# Fitting a nanobody to a charged helical surface

How does a binder cover exposed hydrophobic side chains while satisfying the charges around them? That is the problem at this site on an HTH domain-containing protein from Faecalimonas umbilicata, whose helices display leucine, valine, isoleucine and methionine among glutamates, lysines and arginine. Burying nonpolar surface generally pays, but stripping water from a charge is costly unless a partner replaces it.

Target sequence: MSFQERLVIEKLYKNNMNLSEMNALAGILNRNRVTVYREIMKNTNNGMELYDARKAQKRFLEEQNKRVQIKKEKRNKNVQRVEELLVLSPTIKQKEIAEIIGCSRSTVANYMKQIRLKEEEEKA

Starting nanobody (VHH): EVQLVESGGGLVQAGGSLRLSCAASGSTLSRTVNRWYRQAPGKQRELVASILRKGRALYVDSVKGRFTISRDNAENTLYLQMNSLKPEDTAVYYCWDSESVFSPDGYWGQGTQVTVSS

Computed backbone of the complex, before any changes:
């Protein structure tokens, strides 16, 4: 949901909106009714507060950044685990790595590509 | 043309310490992956420790906390500091050098004997 859409919600949302009024607001936004309802309830303490578009936008960006950071941390940890397996078990196969890590063989191949690129950078 | 020469082996009592050295020529150890392997009589050669290009050290469980792998870039020399030695550490220790963690093939030293008496 864009910041402009949040500004529309801020302008039009009122305490104690009924289901019909919420459906009309969702129609104005050209959004699914459930999506608009969840956005409002999330950012008004379940309808107890006014909707603040800047506050909602800040929360969205923080949550998005947090999800990106968690995924990055998981990937980095798994790349390190793959490197450790290659070092400690030099004849290990990709299928064995995939079973140990708990991911697909194609994901292991991507991790190995990252390790190869790191090696080439370190040689330079 | 890569040559690895191990030294520092010998006889030591259990609980003692030894420092193994591996002098390298024809390879720049700071730009490679290095390992120590060992082979006890009647057993297969086994990995002991590895050091990566950036100095990250990895150990097998049986030596963690007792052994330390390190590298001197100025002398192009790999070390294995072995503390709290046990009779089961008795083996020929080999230095190993390779350009990549993906290559099982690398260069071997001739080995140095370590004997730990009870």
């Amino acid at each position: 949901m864009s910041f402009q859409e949040r500004l529309v919600i801020e302008k039009l949302y009122k305490n104690n909106m009924n289901l019909s009024e919420m459906n009309a607001l969702a129609g104005i936004l050209n959004r699914n009714r459930v999506t608009v309802y969840r956005e409002i309830m999330k950012n008004t303490n379940n309808g107890m507060e006014l909707y603040d578009a800047r506050k909602a936008q800040k929360r969205f960006l923080e949550e998005q950044n947090k999800r990106v950071q968690i995924k990055k941390e998981k990937r980095n940890k798994n790349v390190q685990r793959v490197e450790e397996l290659l070092v400690l078990s030099p004849t290990i196969k990709q299928k064995e790595i995939a079973e140990i890590i708990g991911c697909s063989r194609s994901t292991v191949a991507n991790y190995m590509k990252q390790i190869r690129l790191k090696e080439e950078e370190e040689k330079a | 043309e890569v040559q690895l020469v191990e030294s520092g082996g010998g006889l030591v009592q259990a609980g003692g310490s030894l420092r193994l050295s591996c002098a390298a020529s024809g390879s720049t150890l700071s730009r490679t992956v290095n390992r120590w392997y060992r082979q006890a009589p009647g057993k297969q050669r086994e990995l002991v420790a590895s050091i990566l290009r950036k100095g990250r050290a990895l150990y097998v469980d049986s030596v963690k906390g007792r052994f330390t792998i390190s590298r001197d870039n100025a002398e192009n020399t790999l070390y294995l500091q072995m503390n709290s030695l046990k009779p089961e550490d008795t083996a020929v220790y080999y230095c190993w050098d390779s350009e990549s963690v993906f290559s099982p093939d690398g260069y071997w030293g001739q080995g140095t004997q370590v004997t730990v008496s009870s």

Every structure and binding outcome here is computed, and none is measured. Numbering runs sequentially along each chain rather than following an antibody scheme. Changes are always in the binder, and each mutant is compared with the parent sequence, meaning the best design so far.

## 1. Mutant L58→V/F102→I

Under L58→V/F102→I, interaction with the target is predicted to be disfavoured. In the parent sequence, L58 of CDR2 rests on target E84, V87 and L88, while F102 of CDR3 lies against target L86, M112, I115, R116 and E119. Smaller, β-branched replacements may cover these patches less well, but the mutant cannot be placed reliably enough to tell. Neither change is kept.

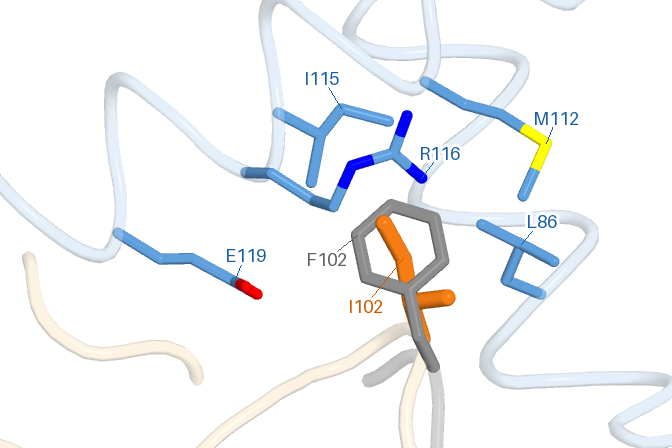
F102→I beside target L86, M112, I115, R116 and E119, with the old side chain gray, the new one orange and target residues blue. In every panel, a dashed line is a polar contact in that particular model; some don't hold up in repeat predictions, and the text doesn't count them.

## 2. Mutant R53→Y/R56→S/L58→H

With R53→Y/R56→S/L58→H in place, predicted binding falls. The parent's CDR2 arginines form salt bridges, R53 with target E119 and R56 with target E83 and E84. The mutant gives up those charges and puts a polar histidine where leucine covers target V87 and L88. Any of these could matter, and no dependable pose emerges to separate them.

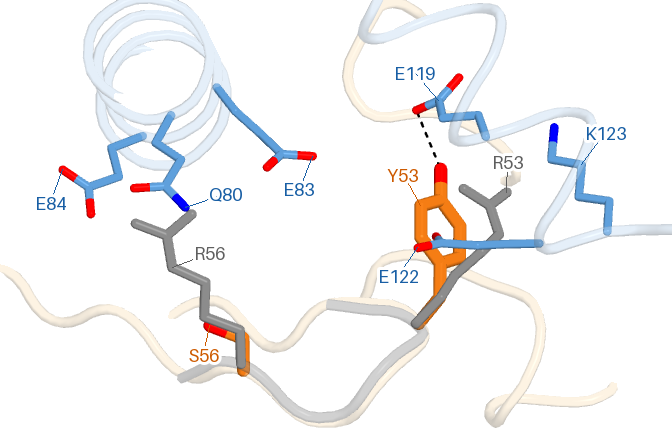
R53→Y/R56→S with target Q80, E83, E84, E119, E122 and K123.

## 3. Mutant R53→Y/R56→L/F102→Y

As I read the prediction, R53→Y/R56→L/F102→Y is a loss for binding. The same arginines go, and the ring facing target L86, M112 and I115 acquires a hydroxyl. Leucine cannot pair with target E83 and E84 as binder R56 does, which is a plausible cost, though the mutant's placement is uncertain. The starting design remains the parent sequence.

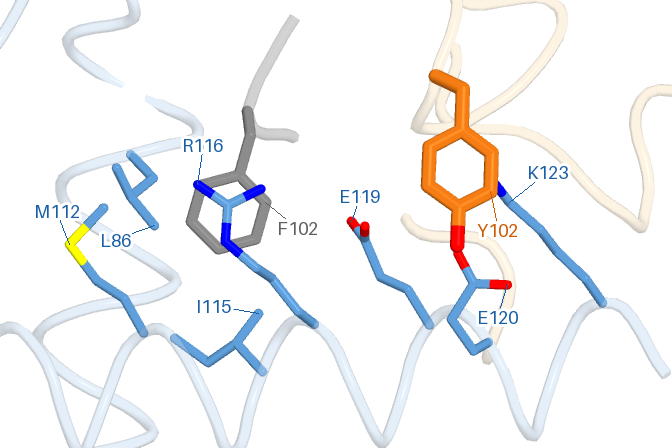
F102→Y laid onto the earlier design's pose, near target L86, M112, I115, R116 and E119.

## 4. Mutant E99→P/V101→I

The prediction for E99→P/V101→I is improved binding to the target. In CDR3, I101 keeps valine's contact with target V87 and its backbone hydrogen bond to target E119, and also reaches target L86. Binder position 99 only grazes target K123 before and after, so proline may act by stiffening the loop or removing a charge. Elsewhere, binder L52 gains target V87, and binder R53 stops leaning on target E122. Both changes are carried forward.

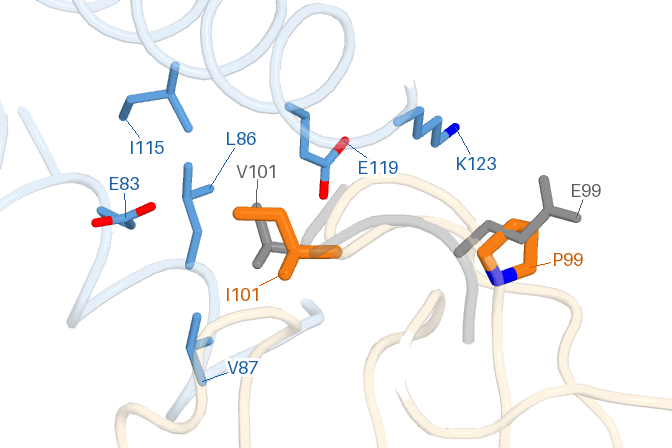
E99→P/V101→I with target E83, L86, V87, I115, E119 and K123.

## 5. Mutant T32→I/V33→L/R53→Y

The calculation places T32→I/V33→L/R53→Y above the parent sequence. CDR1 becomes more engaged: I32 lies along target E119, E122 and K123, where threonine has no steady contact, and L33 reaches target V87. Y53 trades arginine's salt bridges for a hydrogen bond to target E83 and contact with target K118 and E122, also removing a positive charge near target K123.

Binder K54 now pairs with target E122 and the P99 backbone bonds to target K123, although binder I101 leaves target V87. Broader coverage probably helps, but the credit cannot be divided. All three changes join the parent sequence.

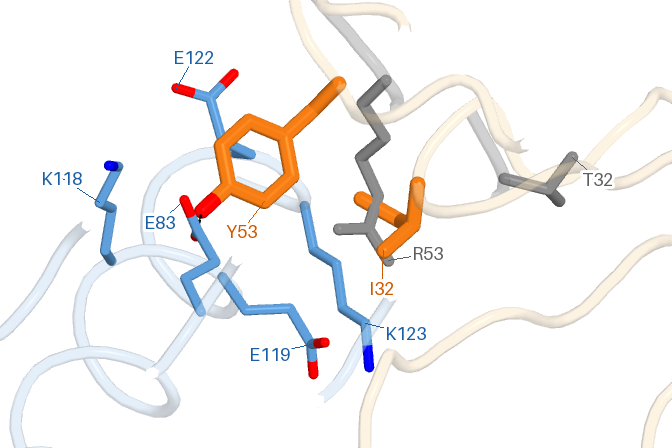
T32→I/R53→Y with target E83, K118, E119, E122 and K123.

## 6. Mutant Y53→E/I101→L/F102→W

With Y53→E/I101→L/F102→W on the binder, predicted affinity decreases sharply relative to the parent sequence. No trustworthy pose results, so I can only argue from the old contacts. Glutamate would put a negative charge near target E83 and E122, while leucine and the bulkier tryptophan would reshape the surface that meets target L86.

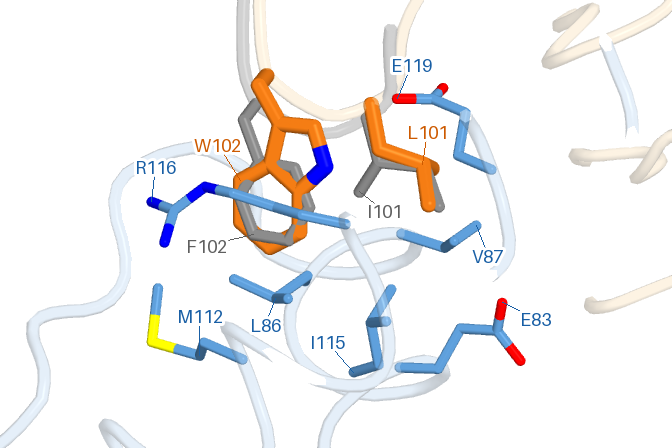
I101→L/F102→W with target L86, V87, M112, I115, R116 and E119.

## 7. Mutant I32→R/L52→T/P99→D

Under I32→R/L52→T/P99→D, interaction is expected to be strongly disfavoured. The parent's I32 lies along target E119, E122 and K123, its L52 covers target E83 and V87, and its P99 backbone bonds to target K123. Making all three polar or charged probably sacrifices nonpolar packing, though the new contacts cannot be assigned with confidence.

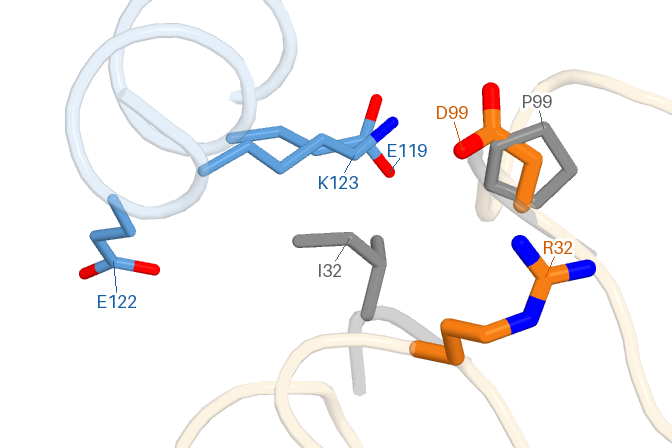
I32→R/P99→D with target E119, E122 and K123.

## 8. Mutant Y53→R/K54→T/I101→R

With Y53→R/K54→T/I101→R in place, modelled binding falls. R101 forms salt bridges with target E83, E119 and E122, but loses isoleucine's contact with target L86 and approaches the like charge of target K118. R53 lacks tyrosine's hydrogen bond to target E83, and T54 lets go of target E122. The new ion pairs apparently do not repay these losses.

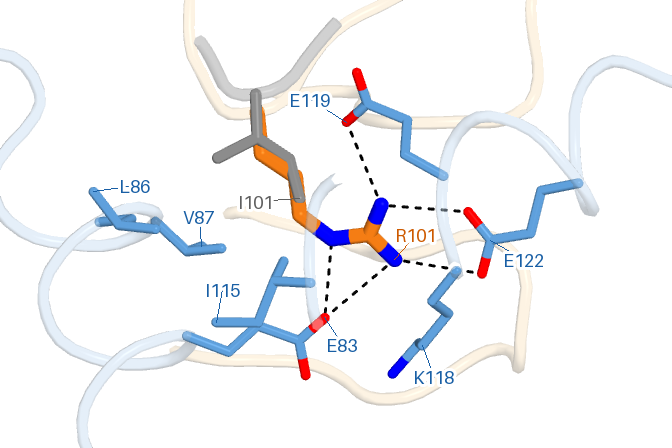
I101→R among target E83, L86, K118, E119 and E122.

## 9. Mutant R31→K/I101→R/F102→Y

To my eye, R31→K/I101→R/F102→Y is a large predicted loss for binding. R31 in CDR1 has no lasting contact, whereas binder I101 and F102 both meet target L86. I suspect the added charge and polarity beside that hydrophobic patch, but the mutant has no reliable placement to check this against.

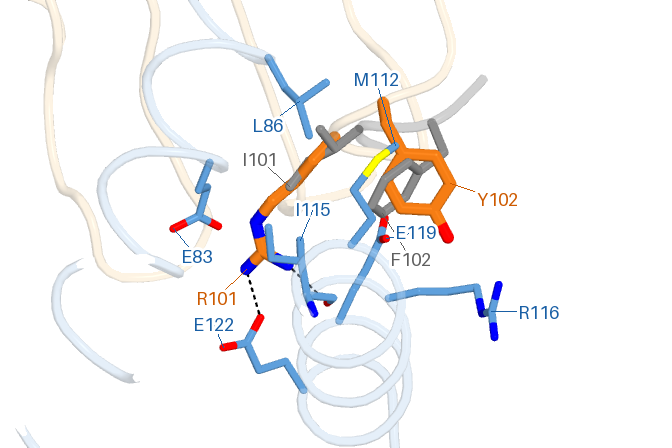
I101→R/F102→Y with target E83, L86, M112, I115, R116 and E119.

## 10. Mutant R31→K/F102→Y

For R31→K/F102→Y, the computed result is severely impaired binding. Binder position 31 still makes no steady contact. Y102 keeps phenylalanine's contacts with target L86, M112, I115 and R116 and adds a hydrogen bond to the target M112 backbone. These contacts do not explain the drop, and the parent sequence stands.

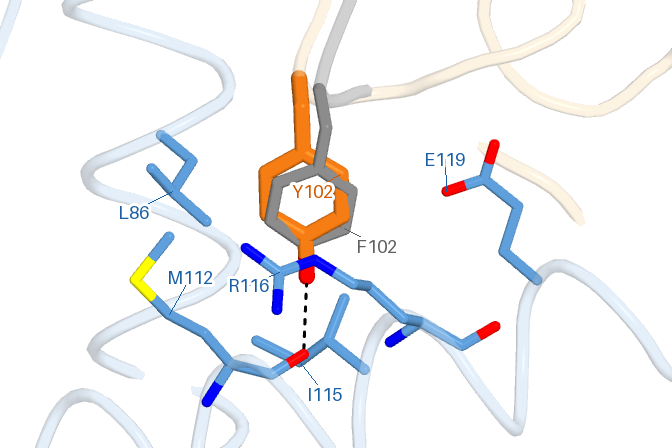
F102→Y with target L86, M112, I115, R116 and E119.

## 11. Mutant Y59→F/S100→K/F102→Y

Prediction puts Y59→F/S100→K/F102→Y below the parent sequence. Either ring at binder position 59 only brushes target L88. K100 loses serine's hydrogen bond to target E119, and Y102 holds target L86 and M112 but no longer I115 or R116. CDR3 seems less well seated, even though binder R35 gains a hydrogen bond to the target L86 backbone.

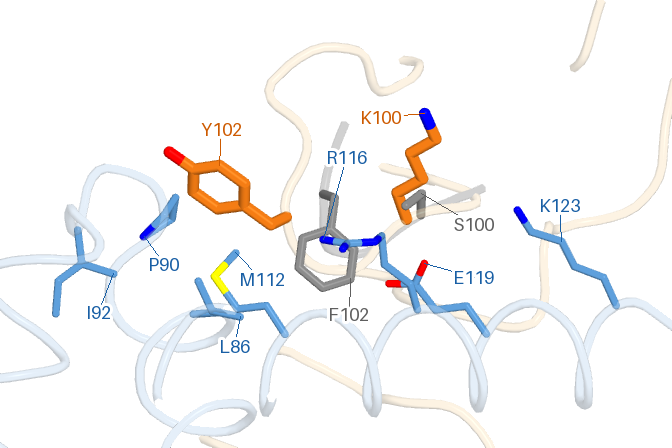
S100→K/F102→Y with target L86, M112, R116, E119 and K123.

## 12. Mutant R35→K/Y53→R

With the binder carrying R35→K/Y53→R, computed affinity decreases. K35 in CDR1 keeps the hydrogen bond to the target V87 backbone but loses contact with target P90. R53 forms salt bridges with target E83 and E122 yet leaves target K118. Binder I101 gains target V87 and I115, while binder I32 loses target E122. The lost packing may outweigh the gains, though either change could be responsible.

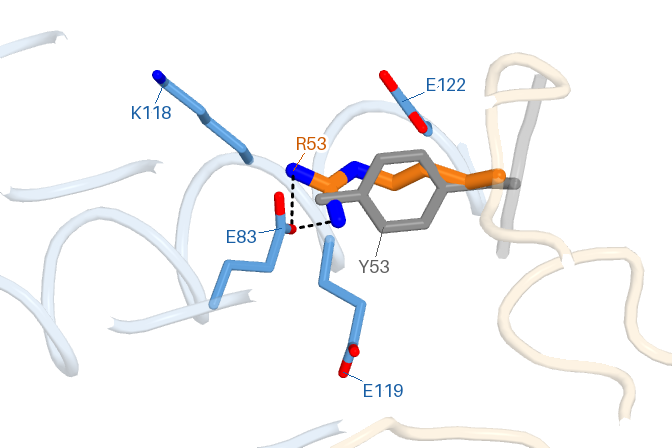
Y53→R with target E83, K118, E119 and E122.

## 13. Mutant L58→I/Y59→I/I101→F

Under L58→I/Y59→I/I101→F, the modelled interaction is disfavoured. I58 keeps leucine's partners, and F101 spreads beyond target L86 to E83, V87 and I115. However, I59 and the binder's framework L47 both come away from target L88. The larger ring might shift the binder at that edge's expense, but the contacts give no clear cause.

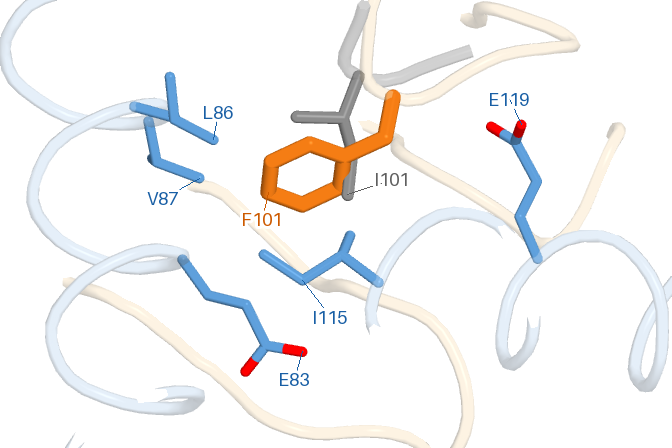
I101→F with target E83, L86, V87, I115 and E119.

## 14. Mutant R56→Y/S100→N/F102→I

With R56→Y/S100→N/F102→I in place, predicted binding falls steeply. Y56 hydrogen-bonds to target Q80 and E84 but cannot keep arginine's salt bridges to target E83 and E84. N100 bonds to target K123 instead of E119, and I102 loses target L86 while gaining a backbone hydrogen bond to target E119. Poorer charge pairing and hydrophobic coverage probably both contribute.

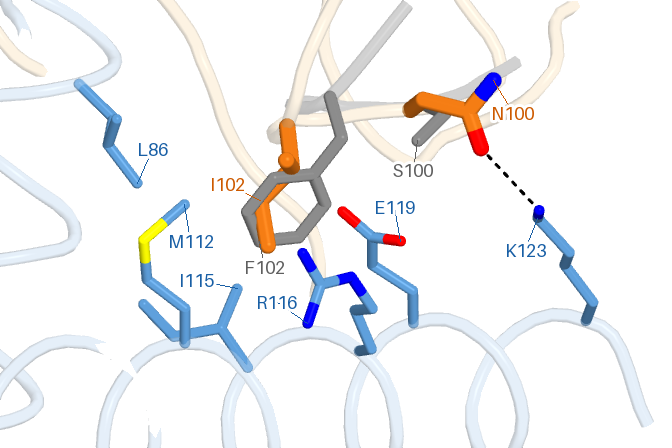
S100→N/F102→I with target L86, M112, I115, R116, E119 and K123.

## 15. Mutant I32→R/L52→M/S100→D

I read I32→R/L52→M/S100→D as a heavy loss in modelled binding. M52 keeps leucine's contacts, but R32 abandons target E119, E122 and K123. D100 pairs with target K123 while sitting close to target E119, a likely repulsion. Binder Y53 also turns from target E83 and K118 to E119, and binder K54 loses its salt bridge, suggesting that the disturbance spreads into CDR2.

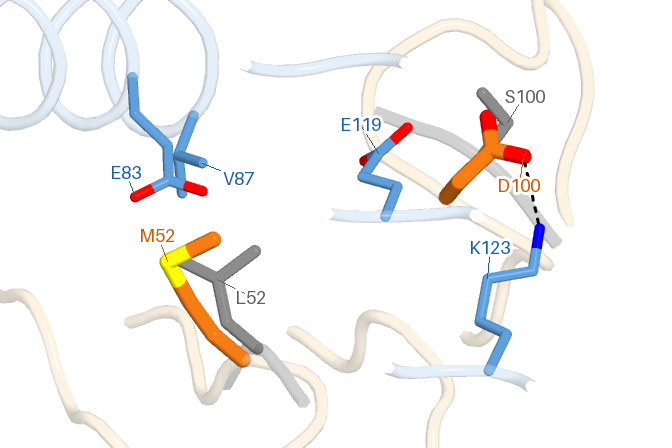
L52→M/S100→D with target E83, V87, E119 and K123.

## 16. Mutant L52→I/S100→Y/F102→Y

For L52→I/S100→Y/F102→Y, the calculation returns improved binding. I52 stays on target E83 and V87. Y100 gives up serine's hydrogen bond and lies against target R116 and E119. Y102 keeps phenylalanine's contacts, hydrogen-bonds to the target M112 backbone, and bonds through its own backbone to target R116.

Binder R35, Y53 and I101 gain contacts with target L86, E83 and V87 respectively, while binder K54 releases target E122. Since earlier mutants with Y102 fare worse, its value probably depends on its neighbours, perhaps Y100. All three changes are carried forward.

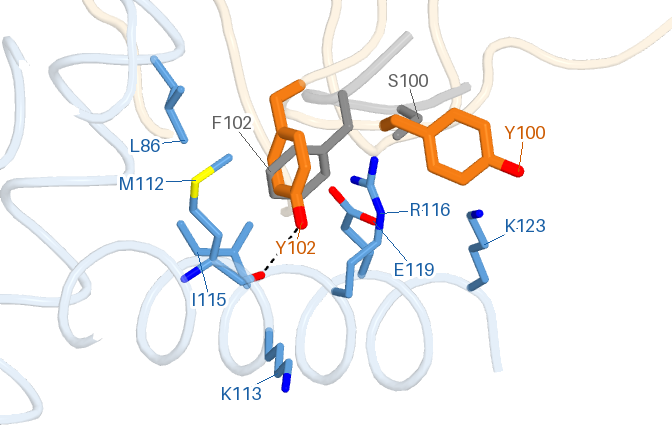
S100→Y/F102→Y with target L86, M112, I115, R116 and E119.

## 17. Mutant I52→V/Y53→F/R56→I

Modelling ranks I52→V/Y53→F/R56→I far below the parent sequence. Valine offers less surface to target E83 and V87, phenylalanine lacks the hydroxyl to bond with target E83, and isoleucine cannot pair with target E83 or E84. Leaving these acids without partners is a plausible cause, though no convincing pose is available. The changes are dropped.

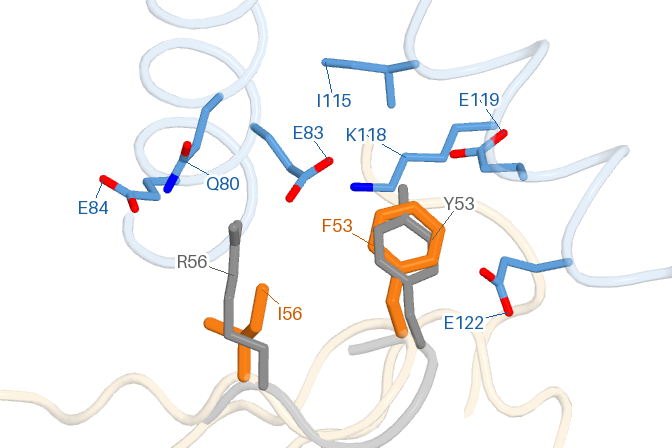
Y53→F/R56→I with target Q80, E83, E84, K118 and E122.

## What this target wants from a binder

The best design is mutant 16, which carries T32→I/V33→L/L52→I/R53→Y/E99→P/S100→Y/V101→I/F102→Y. It is predicted to bind far better than the start, with moderate confidence in its interface.

Final sequence: EVQLVESGGGLVQAGGSLRLSCAASGSTLSRILNRWYRQAPGKQRELVASIIYKGRALYVDSVKGRFTISRDNAENTLYLQMNSLKPEDTAVYYCWDSPYIYSPDGYWGQGTQVTVSS

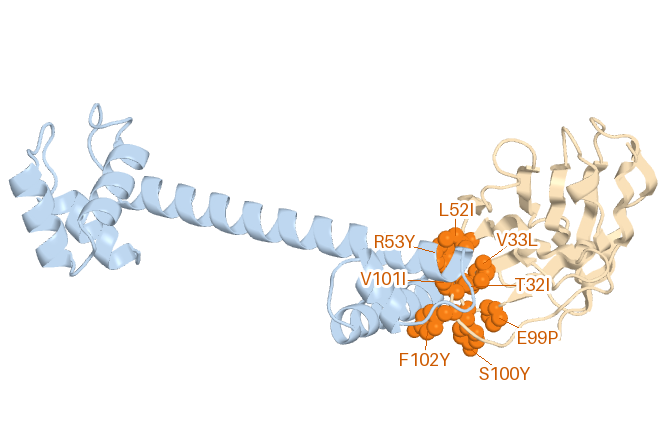
The final complex, with the target pale blue, the binder pale orange and side chains that differ from the start as orange spheres.

The predictions favour aliphatic cover over target V87 and L88, supplied by binder L33, L47, I52, L58 and I101. Beside them, binder R35 bonds to the target backbone and rests on target P90. The patch of target L86, M112, I115 and R116 appears to prefer a single aromatic ring at binder position 102, with tyrosine coming out ahead only alongside I52 and Y100.

The charged regions seem to want different treatments. Target E83 and E84 are best served by polar partners, a hydrogen bond from binder Y53 and salt bridges from binder R56. From target R116 to K123, the favoured design instead lays its uncharged I32, Y53 and Y100 against the long side chains and makes hydrogen bonds from the CDR3 backbone.

Because changes always come in groups, these preferences are inferences. Still, the predictions argue against replacing binder R56, introducing charges at binder positions 32, 100 or 101, or putting isoleucine or tryptophan at 102. On this surface, an extra salt bridge or hydrogen bond is no guarantee of better predicted binding.